**Reading a binder interface on a J domain, one substitution at a time**

The most distinctive residue of this site is a histidine on a target helix, the first residue of a His-Lys-Asp stretch with leucine and isoleucine just beyond it. It can stack against greasy or aromatic side chains and can also hydrogen bond, so a binder may approach it in more than one way. The target is a J domain-containing protein from Nitrospina; J domains are best known for stimulating the ATPase activity of Hsp70 chaperones. Everything said here about structure and binding was computed, and none of it was measured.

Target sequence: MFDKLFDWMKKNEPSKEAPPETAELTPEAKQALIKNWYATLGVPEGSDLGTCRRAWKQLLAKYHKDLISEDDDAQQEASRMTQRINEAYRGLQDELF

Starting binder sequence: SSREELIELAKKALEKAEKKGRKRAVDYLKIVIKLLENGGDVEKVAEEDPEIREIMIKNPDFEVYKYVIVEGDVEDAKKLLEDLLNA

The histidine is His64 of the target. Around it lie a greasy strip (Leu60, Ala61, Leu67, Ile68), the aromatic Trp56, the basic Lys57 and Lys65, and a polar, acidic edge running from Ser69 through Glu70 and Asp72 to Gln75 and Ser79. In the starting model, binder helix 2 covered the polar edge: Arg24 formed a salt bridge with target Asp72, and Tyr28 packed on Leu67 and Ile68. Binder helix 5 lay along the greasy strip through Asp61, Val64, Tyr65 and Val68, while helix 6 brought Leu80, Asp83 and Leu84 to His64. This starting binder was the first template.

The first candidate carried Y28N, in helix 2, and is predicted to diminish binding. Tyr28 had lain against target Leu67 and Ile68. The model of the variant was too uncertain to say what Asn28 touched. A plausible reason is that asparagine, smaller and more polar, gave less greasy cover to those two residues. The template kept Tyr28.

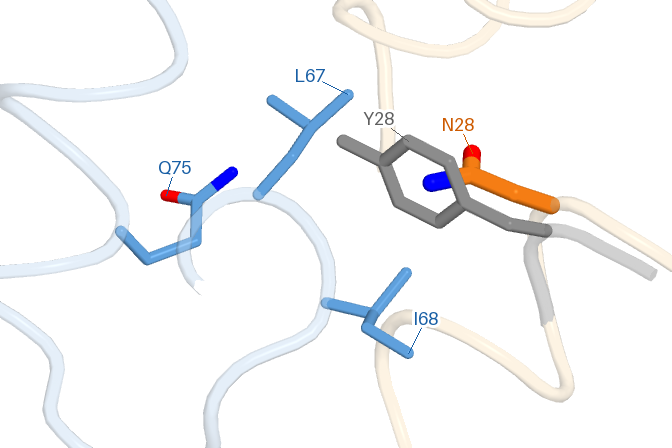
Y28N in close-up, with the old side chain in gray, the new one in orange and target residues Leu67, Ile68 and Gln75 in blue, the variant being laid onto the earlier design's pose. These views use one predicted model apiece and draw its polar contacts as dashes; the text goes by what most predictions agree on, which may be fewer bonds.

Next came R22I, in the loop before helix 2, and this candidate ranks worse in the predictions. Arg22 had made only marginal contact with target Ile68 and Glu70, and the variant's placement could not be modelled with confidence. Isoleucine cannot offer a positive charge near the acidic Glu70, which may explain part of the loss. Arg22 stayed.

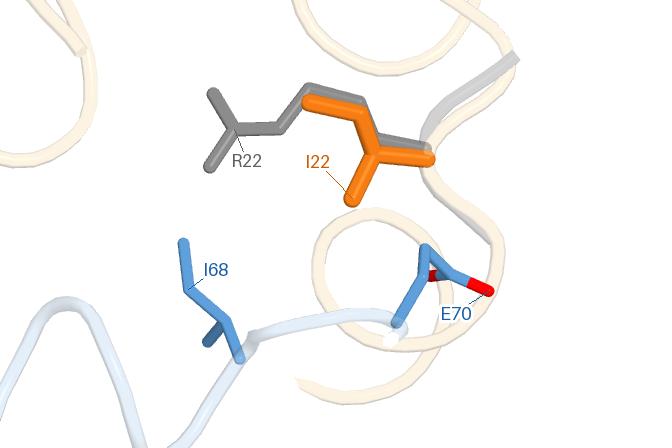
R22I in close-up beside target residues Ile68 and Glu70, with the variant laid onto the earlier design's pose.

Y65F, in the middle of helix 5, is predicted to boost binding by a large margin. Tyr65 had packed on target Leu67 alone; Phe65 packed on His64, Leu67 and Ile68. Two contacts disappeared elsewhere, Tyr28 with Leu67 and Asp83 with His64, so the gain was not simply additive. The likely reason is that phenylalanine keeps the aromatic ring but drops the polar hydroxyl, which suits a greasy surface. Y65F was carried forward into the template.

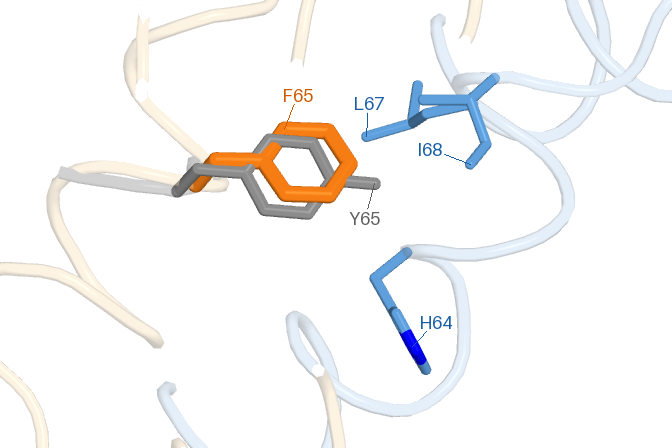
Y65F in close-up with target residues His64, Leu67 and Ile68, the old binder being laid onto the new pose.

The next candidate combined D61N + Y67E + L80Y, and it is predicted to be strongly deleterious. In helix 5, Asn61 kept its contact with target Leu67 and its hydrogen bond to Ser79 but no longer packed on Ser79. Glu67 still touched Trp56 and Leu60, as Tyr67 had, and added a salt bridge with Lys57. In helix 6, Tyr80 held on to His64 but lost Ala61. Peripheral contacts from binder Val42, Glu43 and Pro60 to target Met9, Phe6 and Trp8 also vanished. The new salt bridge evidently did not compensate, but three simultaneous changes leave the blame unassigned. The template was unchanged.

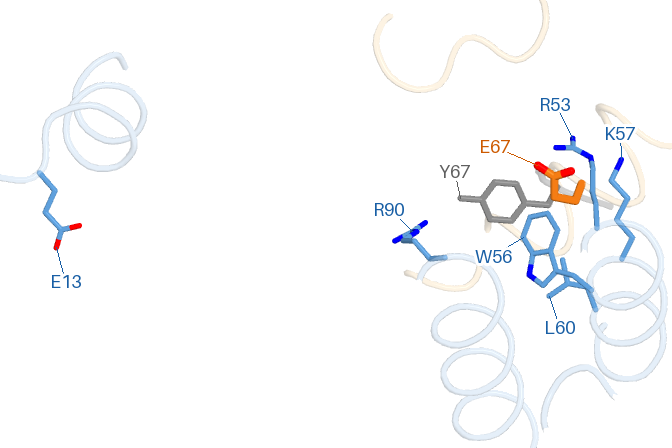
Y67E, one of three substitutions in this candidate, in close-up with target residues Glu13, Arg53, Trp56, Lys57, Leu60 and Arg90.

R22K, back in the loop before helix 2, ranks worse by prediction. Both the old arginine and the new lysine only grazed target Glu70, and both are positively charged. The modelled pose shifted, and contacts from binder Val42, Glu43 and Glu47 to target Met9, Phe6 and Phe2 were lost. Nothing at position 22 itself explains the result, so Arg22 was retained.

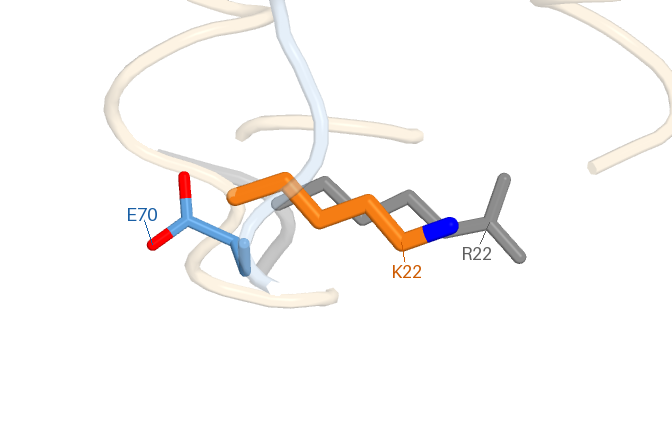
R22K in close-up beside target residue Glu70.

V68L, further along helix 5, is predicted to be beneficial. Val68 had packed only on target Leu60, whereas Leu68 reached Lys57, Leu60 and Ala61. Asp83 also gained a hydrogen bond to His64 and a salt bridge with Lys65, while Leu80 let go of Ala61 and Glu43 of Phe6. The simplest inference is that the larger leucine covers more of the greasy strip than valine could. V68L joined Y65F in the template.

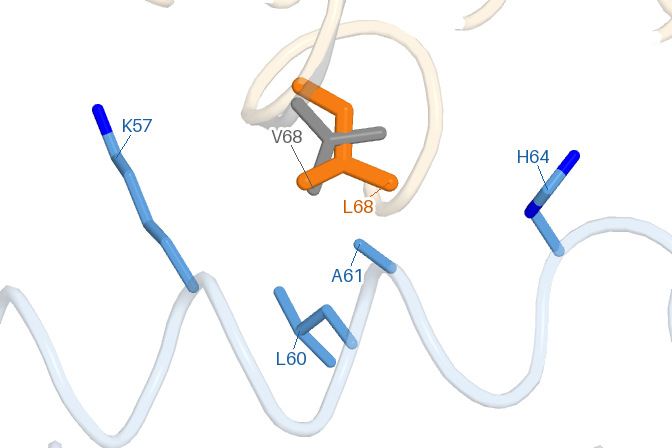
V68L in close-up with target residues Lys57, Leu60, Ala61 and His64.

On this updated template R22K was tried again, and this time it is predicted to be neutral. The contact was as slight as before, a light touch on target Glu70 by either residue. Swapping one positive charge for another at the rim would be expected to matter little, though that does not account for the earlier drop. The substitution was not adopted.

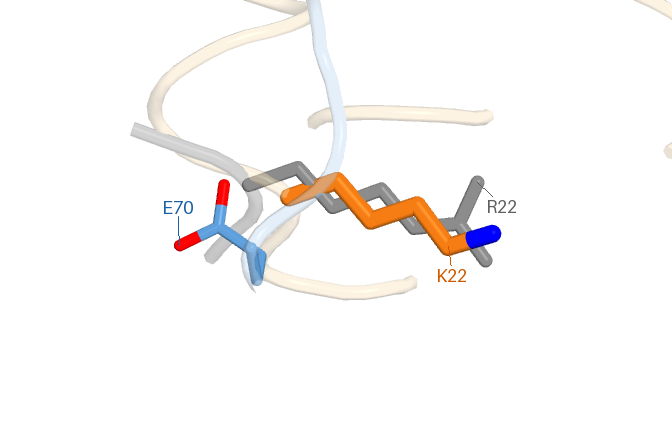
R22K on the updated template, in close-up beside target residue Glu70.

F65L, which replaced the phenylalanine gained earlier, is predicted to diminish binding. Leu65 still packed on target His64 and Leu67 but lost Ile68. The pose shifted: binder Ala25 left Ile68, Asp61 left Ser79 and Val64 left Leu67, while Phe62 moved onto Ile68 and Met56 onto Leu5. Leucine is greasy but lacks an aromatic ring, which may be why it filled this spot less well. Phe65 stayed in the template.

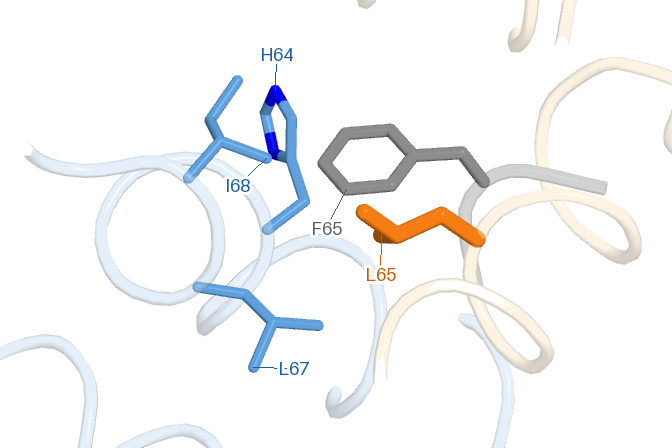
F65L in close-up with target residues His64, Leu67 and Ile68.

A46I, in helix 3, made no appreciable difference to predicted binding. Ala46 had only brushed target Leu5, and Ile46 found no lasting contact with the target at all. With so little interaction on either side of the swap, a flat result is unsurprising. Ala46 remained.

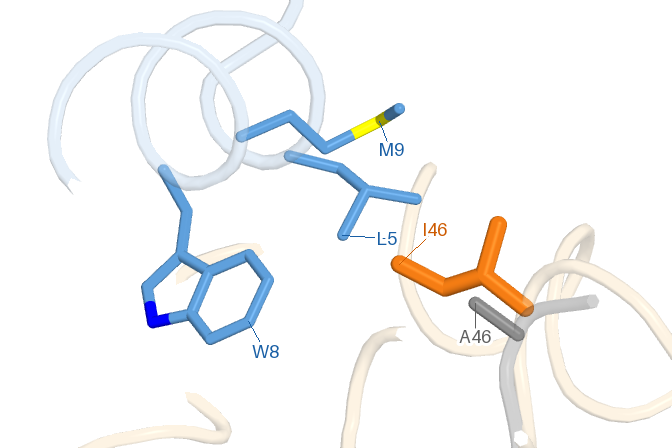
A46I in close-up near target residues Leu5, Trp8 and Met9.

Y67E was then tested alone, and it is predicted to be strongly deleterious. Tyr67 had packed on target Trp56 and Leu60; Glu67 kept Trp56, lost Leu60 and formed a salt bridge with Arg53. The pose shifted as well, costing Val64 its contacts with Leu67 and Thr82 and Phe65 its contact with His64, despite a new salt bridge between Asp73 and Lys57. A charged side chain probably fits poorly where an aromatic one had covered tryptophan and leucine. The template kept Tyr67.

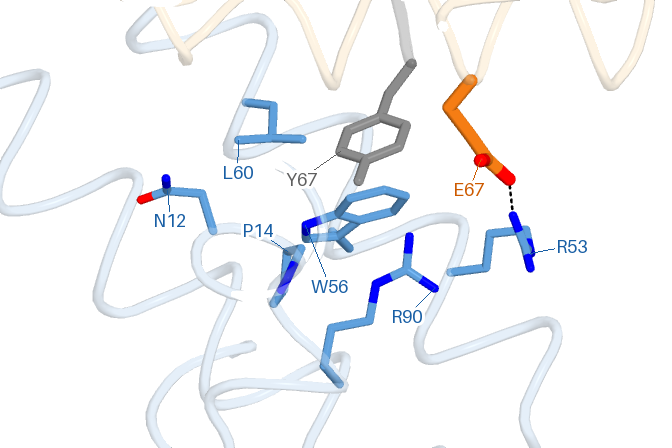
Y67E as a single substitution, in close-up with target residues Asn12, Pro14, Arg53, Trp56, Leu60 and Arg90.

R24H + Y28R + D61N ranks far worse in the predictions. Arg24 had formed a salt bridge with target Asp72, bonded through its side chain to the backbone of Ser69, and packed on Ile68 and Gln75. His24 kept a hydrogen bond to Asp72 and the backbone hydrogen bond to Glu70, but the rest went. Arg28 traded Ile68 for Gln75, and Asn61 dropped Leu67 while bonding to Gln75 and Ser79. Taken together, the candidate gave up greasy contact for polar contact, a possible reason for the loss, though no single change can be blamed. None was kept.

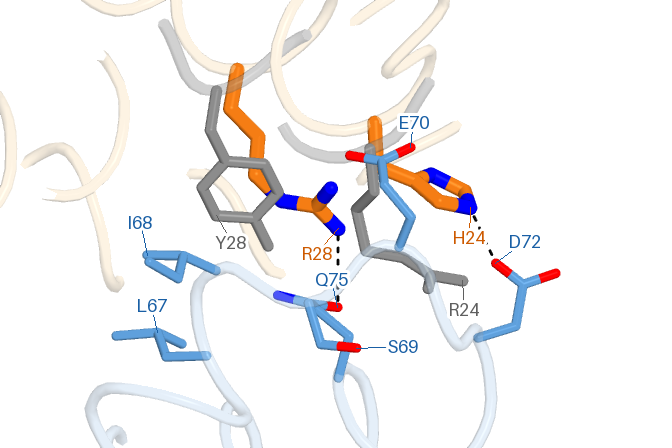
R24H and Y28R in close-up with target residues Leu67, Ile68, Ser69, Glu70, Asp72 and Gln75.

For Y67H + L68F + L80E, the prediction is again a large loss. His67 stayed on target Trp56 but exchanged Leu60 for Phe2. Phe68 held Lys57 and Leu60 but not Ala61, and Glu80 still packed on His64 while adding a hydrogen bond to it. The pose shifted, and Ala25, Asp61 and Val64 lost contacts with Ile68, Ser79 and Leu67. Less greasy cover along the strip may have contributed, but the three effects cannot be separated. The template stood.

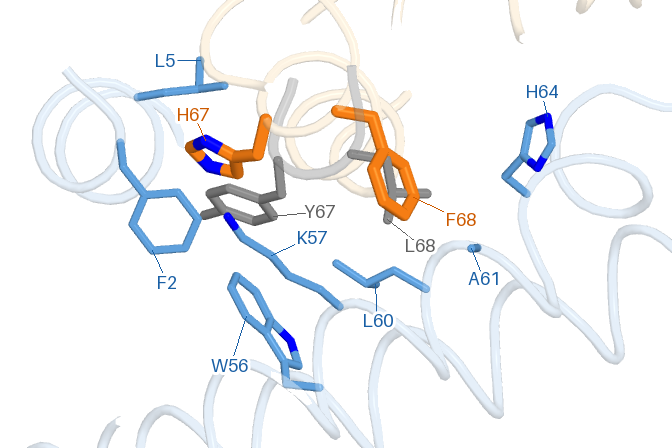
Y67H and L68F in close-up with target residues Phe2, Leu5, Trp56, Lys57, Leu60, Ala61 and His64.

I57L, in helix 4, is predicted to be neutral. Ile57 had packed on target Leu5, and Leu57 touched both Leu5 and Trp8. The two side chains are alike in size and greasiness, which fits the lack of change. Ile57 was left in place.

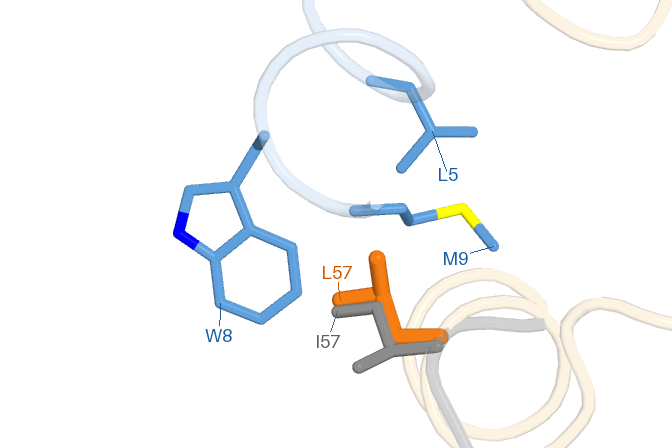
I57L in close-up with target residues Leu5, Trp8 and Met9.

E43N + L80D + L84F is predicted to be strongly deleterious. Asn43 lost the faint contact Glu43 had with target Met9. In helix 6, Asp80 merely grazed His64 where Leu80 had packed on it, and Phe84 kept Ile68 but left His64. The pose moved, and Tyr67 lost Leu60. Weaker cover over His64 is a reasonable suspect, without showing which substitution mattered most. The template did not change.

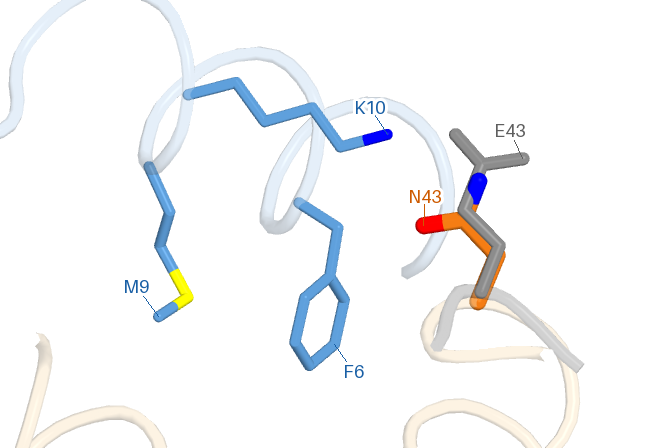
E43N, one of three substitutions in this candidate, in close-up with target residues Phe6, Met9 and Lys10.

R24E + I57W + F62M also ranks far worse by prediction. The template had Arg24 at target Asp72, Ile57 on Leu5 and Phe62 on Trp8; the model of the variant was too uncertain to assign any replacement contacts. R24E puts a negative charge where a positive one had faced Asp72, so repulsion is a likely contributor, but the other two changes may share the blame. All three were dropped.

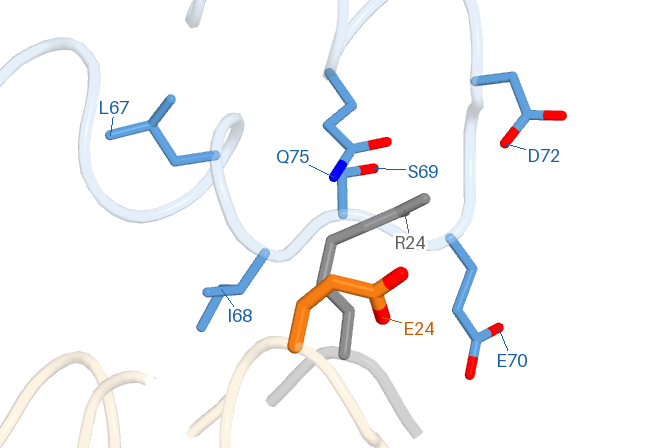
R24E in close-up with target residues Leu67, Ile68, Ser69, Glu70, Asp72 and Gln75.

R22K + Y28N + A87D is predicted to boost binding. Lys22 still only skimmed target Glu70, and Asn28 packed on Ile68 as Tyr28 had. Asp87, at the binder's C-terminal end, formed a salt bridge with Lys65 where Ala87 had touched nothing. That pairing of opposite charges is an attractive explanation, but Y28N and A87D were not separated on this template; R22K alone had been neutral on it. All three substitutions entered the template.

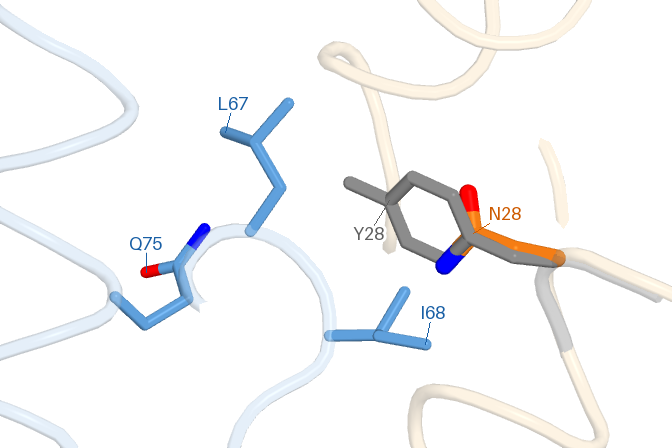
Y28N, one of three substitutions in this candidate, in close-up with target residues Leu67, Ile68 and Gln75.

This candidate was the overall best, predicted to bind far better than the starting binder. It carries R22K, Y28N, Y65F, V68L and A87D.

Final binder sequence: SSREELIELAKKALEKAEKKGKKRAVDNLKIVIKLLENGGDVEKVAEEDPEIREIMIKNPDFEVFKYLIVEGDVEDAKKLLEDLLND

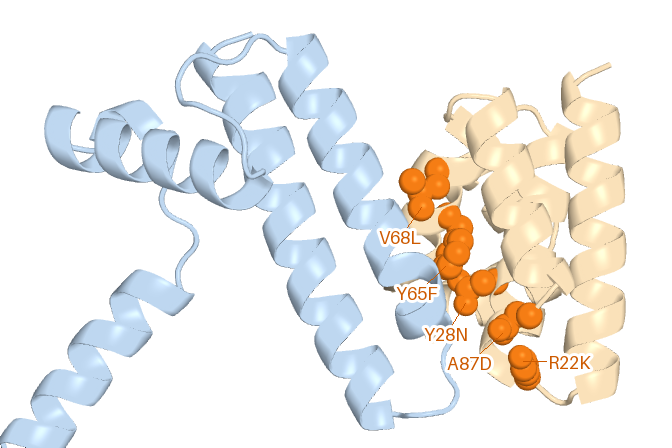
The whole final complex, with the target in pale blue, the binder in pale orange and the side chains that differ from the start shown as orange spheres.

What this target wants, as far as the predictions go, is a greasy ridge on helix 5 flanked by well-placed charges. Position 65 favors phenylalanine: tyrosine and leucine both ranked lower there, which suggests an aromatic ring without a hydroxyl against His64, Leu67 and Ile68. Position 68 favors leucine over valine to cover Leu60 and Ala61; phenylalanine appeared only in a losing combination. Position 67 favors tyrosine over Trp56 and Leu60, and glutamate there is the clearest thing to avoid, since it was predicted to be costly even alone.

At the polar edge, Arg24 suits Asp72 and the Ser69 backbone, and Asp61 suits Gln75 and Ser79. Their replacements always came in losing groups, so the case for keeping them is sensible but not isolated. The same caution applies to Leu80 and Leu84 near His64. Negative charge toward Lys65, from Asp83 and Asp87, looks favorable, though the benefit of Asp87 was never tested by itself. Position 28 is unsettled: asparagine ranked worse alone on the starting binder, yet belonged to the best combination later. At the rim, position 22 is better served by a positive charge than by isoleucine, with lysine's effect depending on the template, while A46I and I57L changed little. The predictions therefore favor protecting the greasy center first, then matching charges around it.